# Nanobody mutations against a tetratricopeptide repeat protein

The target was a tetratricopeptide repeat protein from Pasteurellaceae.

Target sequence: MKLNKTLLSTLLLSFAIASNVYAETAEEKFSRAVQYDKQQNYQAAFPIFKEFAEQGDASSQFNLGLMFSNGDGVSQDYHQAAKWYQKAAEQGYAKAQAMLGGMYGLGQGVRQNGAAAKMWIGKACDNGYRDVCDLYRELNGGK

Starting nanobody, numbered sequentially along the chain: QVQLVESGGGLVQPGRSLRLSCAASGYNFRYNDFAWYRQAPGKQRELVASIFSNGLTYYADSVKGRFTISRDNGKNTVYLQMNSLKPEDTAVYYCNVGFEDYWGQGTQVTVSS

Co-folded model of the target and the binder:
């Protein structure tokens, strides 16, 4: 899981200029969220991932989508999950493209749409998600 | 890093069932998608079934209705329930983490009269 370098650089510079004391970097804050998530402390992880997701970080947008899908630290909400997956998918995040494609295929959190499902699965394959390349081929009738 | 260990293969008669297990270790099991592949002698490895981190599943046409993929995040284990086995299901079965090039040793399934 990677934090966007531009976001990291901006946060580090702004934070350091505003303070004469050692301050937590954006990278350290993101690492805390990852550790909270590993410990299944989703209540602590969620607001941090939300902050970075709202700032455009694609991996954090994917993580919010997963948390909404599973009800981790928030009430389960497939509509919210699809919205966050879409933001990450539009940035080329392959796992989010695959998730969004699956949600369109089943009508989970979005209206079922086989064409959208095929398109997003194809994009995930193009971005190197090997399992979905085989799935994409299956959706194309075995080609 | 994820480490994958398949088990549950064996020799069975046509029409019988087997349940394969894939024990995975490493972080982020719940964030990972998993798949079962199989490779018969002289053939290329082929996708059998996939399961996403949100529980969505996909199956190859050749196994639809007979095989079921599932996961247990509490045990870090992925399963493949194989019902109504046919001789053409004979292969080494591998589990795989999607997007990663990690493969276990596989588990042999032989379906023979």
């Amino acid at each position: 899981m990677k934090l966007n370098k531009t976001l990291l650089s901006t946060l580090l510079l702004s934070f350091a200029i505003a303070s004469n004391v050692y301050a937590e970097t954006a990278e350290e804050k993101f690492s805390r969220a990852v550790q909270y998530d590993k410990q299944q402390n989703y209540q602590a992880a969620f607001p941090i991932f939300k902050e970075f997701a709202e700032q455009g970080d694609a991996s954090s947008q994917f993580n919010l989508g997963l948390m909404f899908s599973n009800g981790d630290g928030v009430s389960q909400d497939y509509h919210q999950a699809a919205k966050w997956y879409q933001k990450a998918a539009e940035q080329g995040y392959a796992k989010a493209q695959a998730m969004l494609g699956g949600m369109y295929g089943l009508g989970q959190g979005v209206r079922q749409n086989g064409a959208a499902a095929k398109m997003w699965i194809g994009k995930a394959c193009d971005n190197g998600y090997r399992d979905v390349c085989d799935l994409y081929r299956e959706l194309n009738g075995g080609k | 890093q994820v480490q994958l260990v398949e088990s549950g293969g064996g020799l069975v008669q046509p029409g019988r069932s087997l349940r394969l297990s894939c024990a995975a270790s490493g972080y982020n099991f719940r964030y990972n998608d998993f798949a079962w592949y199989r490779q018969a002698p002289g053939k290329q490895r082929e996708l059998v079934a996939s399961i996403f981190s949100n529980g969505l599943t996909y199956y190859a046409d050749s196994v639809k209705g007979r095989f079921t993929i599932s996961r247990d995040n509490g045990k870090n284990t992925v399963y493949l329930q194989m019902n109504s086995l046919k001789p053409e299901d004979t292969a080494v079965y591998y589990c795989n983490v999607g997007f990663e090039d990690y493969w276990g040793q596989g588990t042999q399934v032989t379906v023979s009269s």

All structures, and all judgments of whether a mutation helped or harmed binding, were computed rather than measured.

Trial 1. F34W+Y58R+G98P probably impaired binding relative to the starting design, which remained the current lead. In that design, Tyr58 in CDR2 rested against the target's Leu135, Gly98 in CDR3 grazed its Tyr129 and Asp131, and Phe34 in CDR1 made no lasting contact. The variant could not be placed reliably, so no single mutation could be blamed.

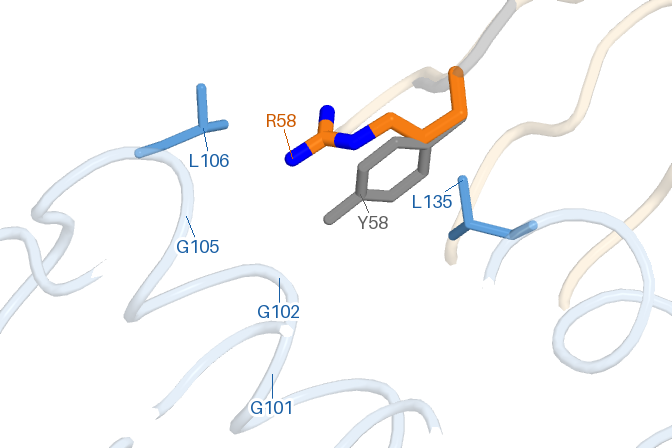
Y58R near the target's Gly102 and Leu135, overlaid on the earlier design's pose, with the old side chain gray, the new one orange and target residues blue. The close-ups each come from a single predicted structure, whose polar contacts are dashed; the description keeps to bonds found in a majority of the models.

Trial 2. The S53Y+F99W variant was predicted to bind worse than the current lead. Ser53 in CDR2 had brushed the target's Leu66, Asn70 and Met99, while Phe99 in CDR3 lay against its Gly128 and Tyr129. Both replacements were bulkier and may have crowded the interface, but the pose was too uncertain to tell.

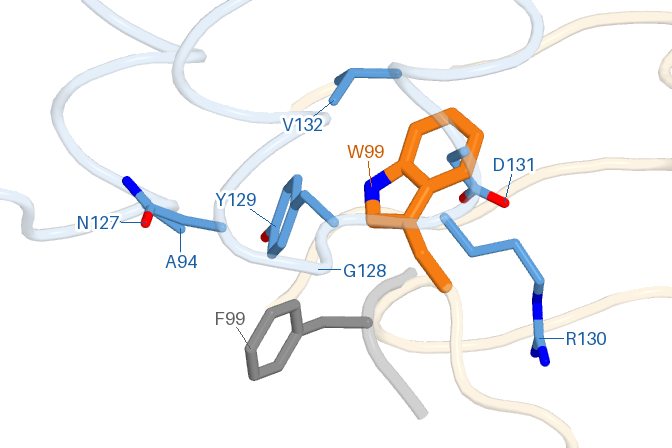
F99W near the target's Gly128, Tyr129 and Asp131, overlaid on the earlier design's pose.

Trial 3. The computed call for S53A+Y58E was a loss. Ala53 removed a hydroxyl, and Glu58 put a charge where a ring had met the target's Leu135. That leucine would be a poor partner for a carboxylate, although no dependable pose emerged to confirm this.

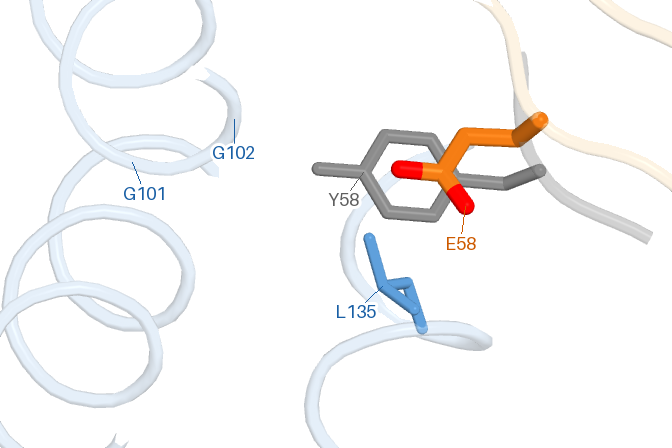
Y58E with the target's Gly101, Gly102 and Leu135.

Trial 4. When Y58F+G98M was introduced, predicted binding improved greatly, and the variant became the current lead. Phe58 kept the contact with the target's Leu135 while shedding a hydroxyl. Met98 packed against the target's Tyr129 and Asp131, which glycine had hardly reached. The binder's Leu56 also gained contact with Gln108, and the backbone of its Phe99 hydrogen-bonded to Asp131. Filling empty space at position 98 plausibly helped, but neither mutation was tested alone.

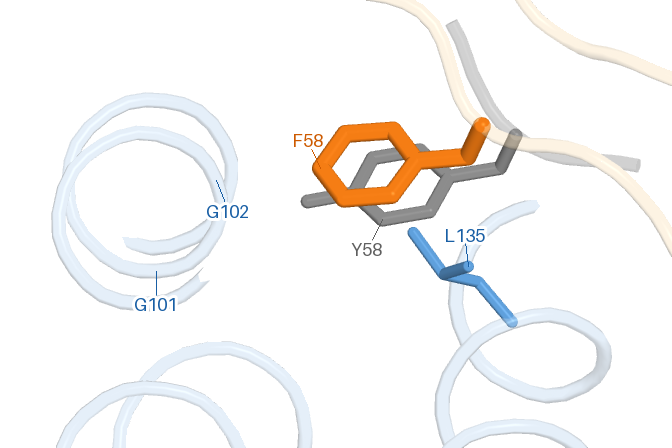
Y58F with the target's Gly101, Gly102 and Leu135.

Trial 5. Y31R was a probable improvement and was carried forward. Tyr31 in CDR1 had hydrogen-bonded to the target's Asp37, packed against Asp37 and Leu66, and made a backbone hydrogen bond to Lys95. Arg31 kept the Leu66 contact and formed salt bridges with Asp37 and Asp72. Matching this acidic patch apparently outweighed the packing lost elsewhere, between the binder's Arg30 and the target's Tyr42 and between Phe99 and the target's Gly128.

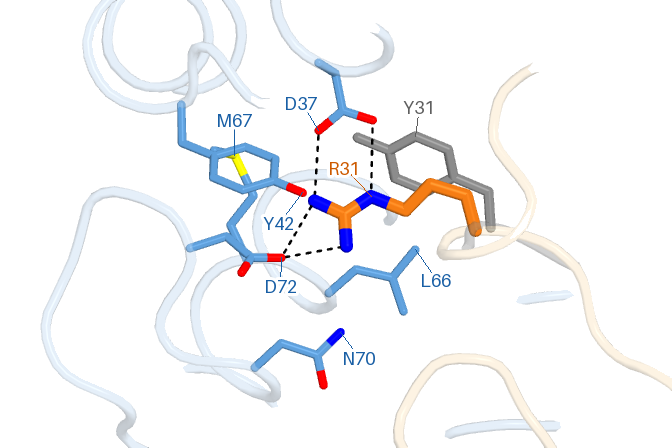
Y31R with the target's Asp37, Leu66 and Asp72.

Trial 6. The S53A+L56A+F99N variant was judged a better binder in the model and became the current lead. Ala53 made a backbone hydrogen bond to the target's Asn70. Ala56 in CDR2 kept Gly102 but gave up leucine's contacts with Met103, Leu106 and Gln108. Asn99 lost the packing against Lys95, retained the Tyr129 and Asp131 contacts, and added a hydrogen bond to the backbone of Arg130. The binder's Phe52 and Phe58 both reached Ile121, and its Asn54 bonded to the backbone of Met99. Smaller side chains may have let CDR2 settle closer, though the credit could not be divided.

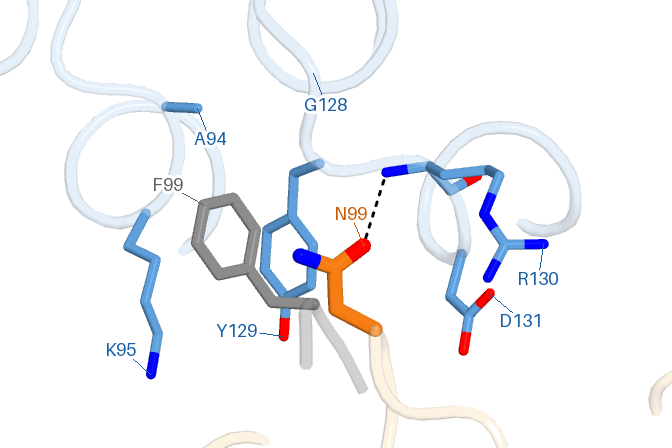
F99N with the target's Tyr129, Arg130 and Asp131.

Trial 7. The predicted result for D33E was a loss, and the current lead stood. Asp33 in CDR1 had hydrogen-bonded to the target's Tyr129. The longer Glu33 kept that bond, added a salt bridge with Lys95 and packed against the target's Met99. These contacts did not explain the result, a reminder that extra interactions need not make a better design.

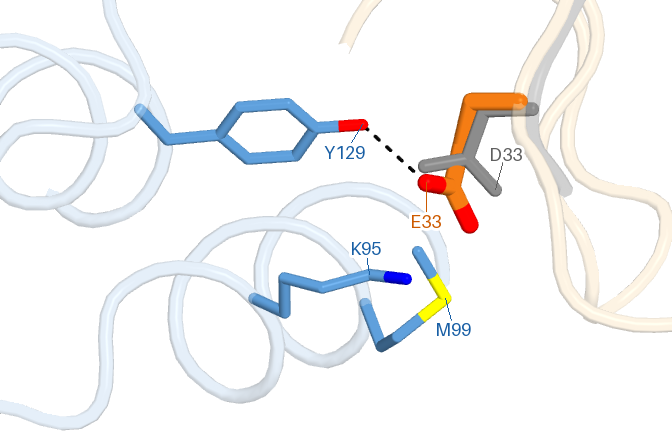
D33E with the target's Lys95, Met99 and Tyr129.

Trial 8. With R30G+N99V in the current lead, modelled binding weakened. Arg30 in CDR1 had packed against the target's Gln40 and Tyr42, hydrogen-bonded to Tyr42 and formed a salt bridge with Asp72. Glycine kept none of this. Val99 retained the Tyr129 packing and the backbone bond to Asp131, but could not bond to Arg130. Losing the arginine seemed the likelier cause, although it was not isolated.

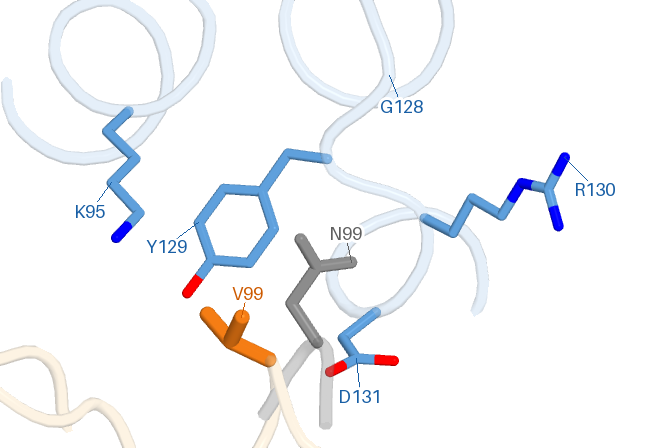
N99V with the target's Tyr129, Arg130 and Asp131.

Trial 9. R30V+F52Y+V97D probably impaired binding severely. Val30 removed the charge that had paired with the target's Asp72. Tyr52 added a hydroxyl to a CDR2 ring that had sat among the target's Ala98, Met99, Ile121, Val132 and Leu135. Asp97 in CDR3 put an acid where valine had skimmed the target's Asp131. Any of these could have hurt, and no trustworthy pose was available to separate them.

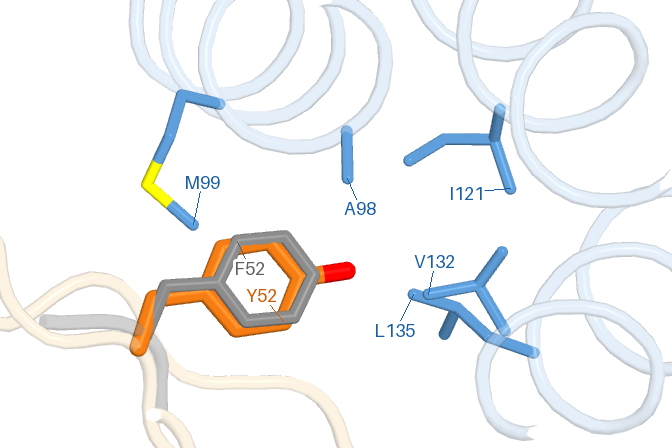
F52Y with the target's Ala98, Met99, Ile121, Val132 and Leu135.

Trial 10. The S50E+F58H+E100D variant was predicted to bind far worse than the current lead. Phe58 had covered the target's Gly102, Ile121, Leu135 and Leu139, whereas His58 held only Leu135. Glu50 in CDR2 pressed a charged side chain against that same leucine, which serine had scarcely touched. Asp100 in CDR3 lost glutamate's faint contact with Asp131. The binder's Phe52, Asn54 and Ala56 also lost contacts, and a new salt bridge from its Asp101 to the target's Arg130 did not compensate. Polar groups probably suited this hydrophobic surface poorly.

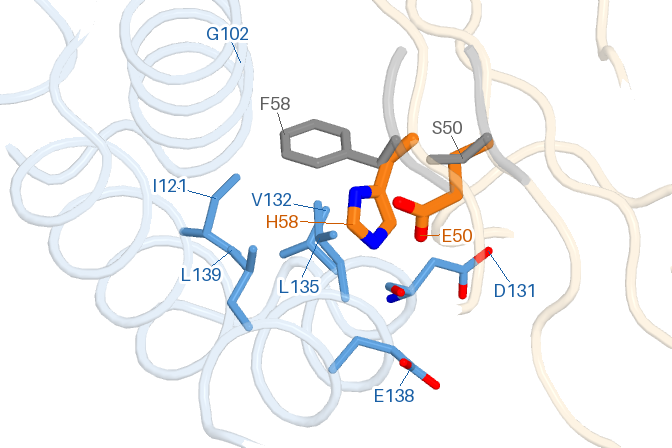
F58H and S50E with the target's Gly102, Ile121, Leu135 and Leu139.

Trial 11. The computed call for R31L+D33Y was a large loss. Leu31 still touched the target's Leu66 but could not form salt bridges with Asp37 and Asp72, although the binder's Arg30 picked up Asp37. Tyr33 traded the hydrogen bond to Tyr129 for packing against Tyr129, Asp131 and Val132. The binder's Ala53 also lost its bond to Asn70. The added packing seemed a poor substitute for the polar pairings.

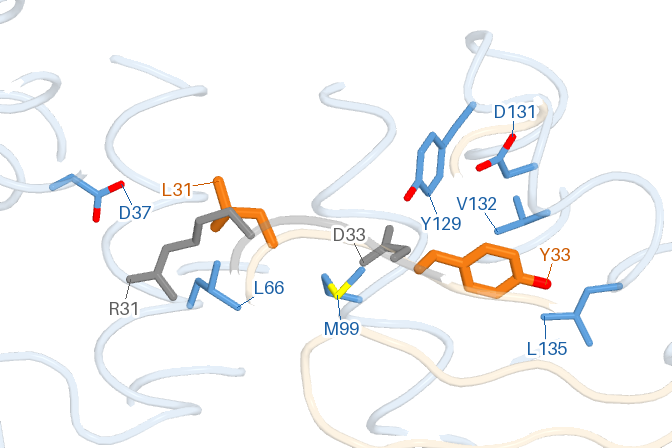
R31L and D33Y with the target's Asp37, Leu66, Tyr129 and Val132.

Trial 12. When R31D was introduced, predicted binding fell sharply. Asp31 kept the contact with the target's Leu66 and hydrogen-bonded to Asn70, but the salt bridges disappeared, as did the bonds from the binder's Ala53 to Asn70 and from Asn54 to the Met99 backbone. Placing an acid near the target's Asp37 and Asp72 likely turned attraction into repulsion. This single mutation supported the value of positive charge here.

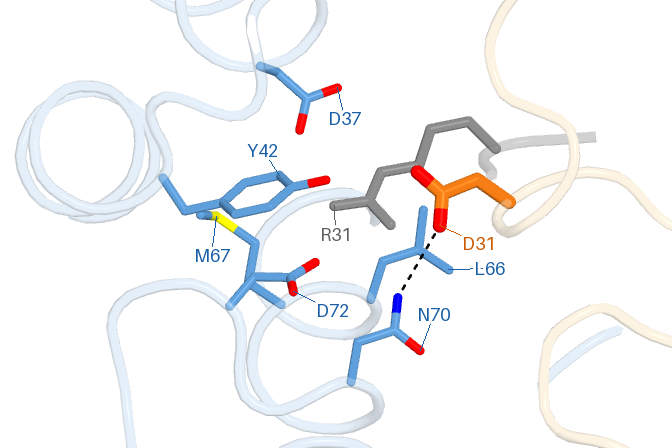
R31D with the target's Asp37, Leu66, Asn70 and Asp72.

Trial 13. R31Y+N54T+M98T was a probable impairment, and a large one. Tyr31 reversed the favorable mutation of trial 5. Thr54 replaced the CDR2 amide that had bonded to the backbone of the target's Met99, and Thr98 shortened a side chain that had spanned the target's Tyr129, Asp131 and Val132. The variant's placement was uncertain, so the cost of each remained unknown.

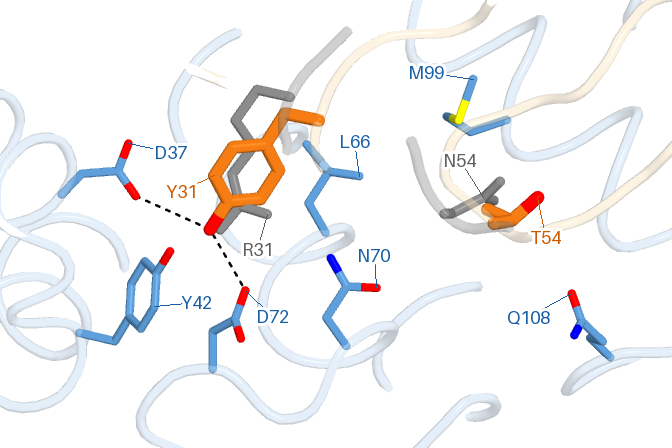
R31Y and N54T with the target's Asp37, Asp72, Met99 and Gln108.

Trial 14. The F58D variant was expected to bind far worse than the current lead. Asp58 touched the target's Leu135 but lost Gly102, Ile121 and Leu139, and the binder's Asn54 lost its bond to the Met99 backbone. A short, charged side chain presumably could not cover this nonpolar patch, in keeping with the setbacks for variants carrying arginine, glutamate or histidine here.

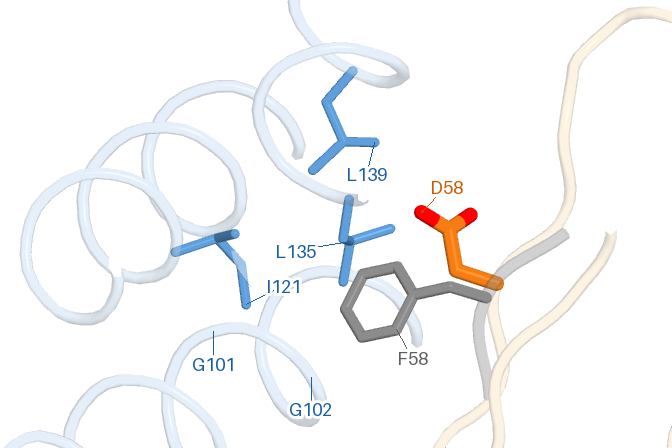
F58D with the target's Gly102, Ile121, Leu135 and Leu139.

Trial 15. The prediction for N99G was essentially no change, and the current lead kept Asn99. Glycine gave up the packing against the target's Tyr129 and the bond to Arg130, but preserved the backbone hydrogen bond to Asp131. The asparagine side chain therefore appeared to contribute little, which suggested that the gain in trial 6 did not rest on its new hydrogen bond.

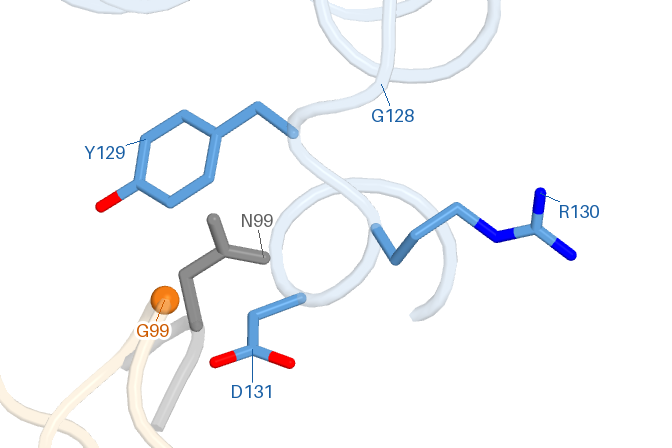
N99G with the target's Tyr129, Arg130 and Asp131.

Trial 16. With F52H in the current lead, modelled binding was much weaker. His52 kept the target's Met99 but lost Ala98, Ile121, Val132 and Leu135, and the binder's Phe58 also lost Ile121. The smaller, more polar ring probably filled this hydrophobic site poorly and unsettled its neighbor.

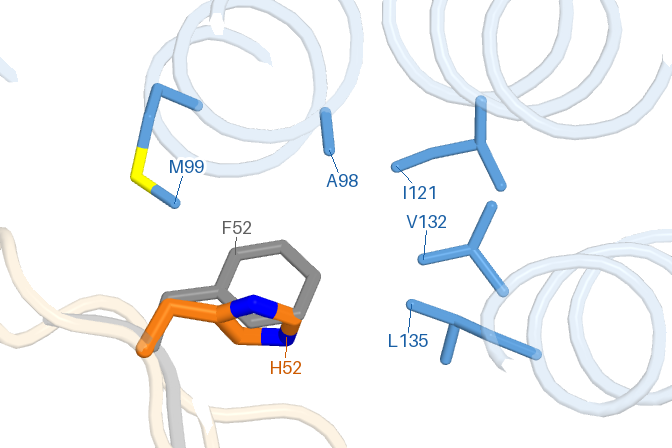
F52H with the target's Ala98, Met99, Ile121, Val132 and Leu135.

The best design overall came from trial 6 and carried Y31R+S53A+L56A+Y58F+G98M+F99N. It was predicted to bind far better than the starting nanobody, with a confidently modelled interface.

Final sequence: QVQLVESGGGLVQPGRSLRLSCAASGYNFRRNDFAWYRQAPGKQRELVASIFANGATFYADSVKGRFTISRDNGKNTVYLQMNSLKPEDTAVYYCNVMNEDYWGQGTQVTVSS

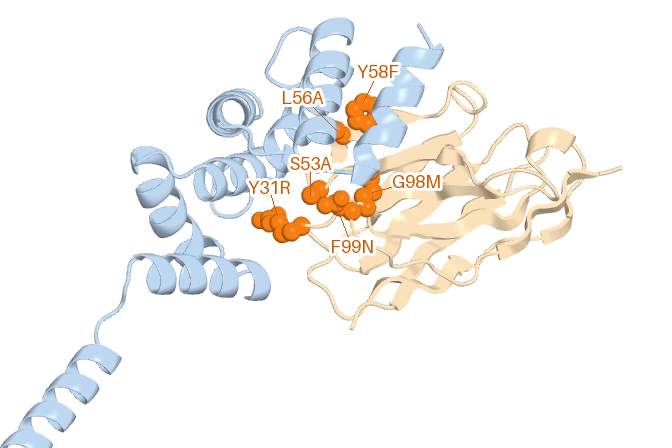
The final complex, with the target pale blue, the binder pale orange and the side chains that differ from the start as orange spheres.

Against this target, the predictions favored phenylalanine at binder positions 52 and 58, covering the hydrophobic surface around the target's Met99, Ile121, Val132, Leu135 and Leu139. They also favored arginine at position 31, paired with the target's Asp37 and Asp72. Single mutations supported all three choices.

Evidence from combined mutations pointed to keeping Arg30 beside the target's Tyr42 and Asp72, Met98 against its Tyr129, Asp131 and Val132, and small side chains at binder positions 53 and 56. Aspartate was preferred to glutamate at position 33. Position 99 bonded to the target's Asp131 through its backbone and accepted glycine about as well as asparagine.

The predictions argued against polar or charged replacements at positions 52 and 58, against removing or reversing the positive charges in CDR1, and against assuming that an added contact meant stronger binding.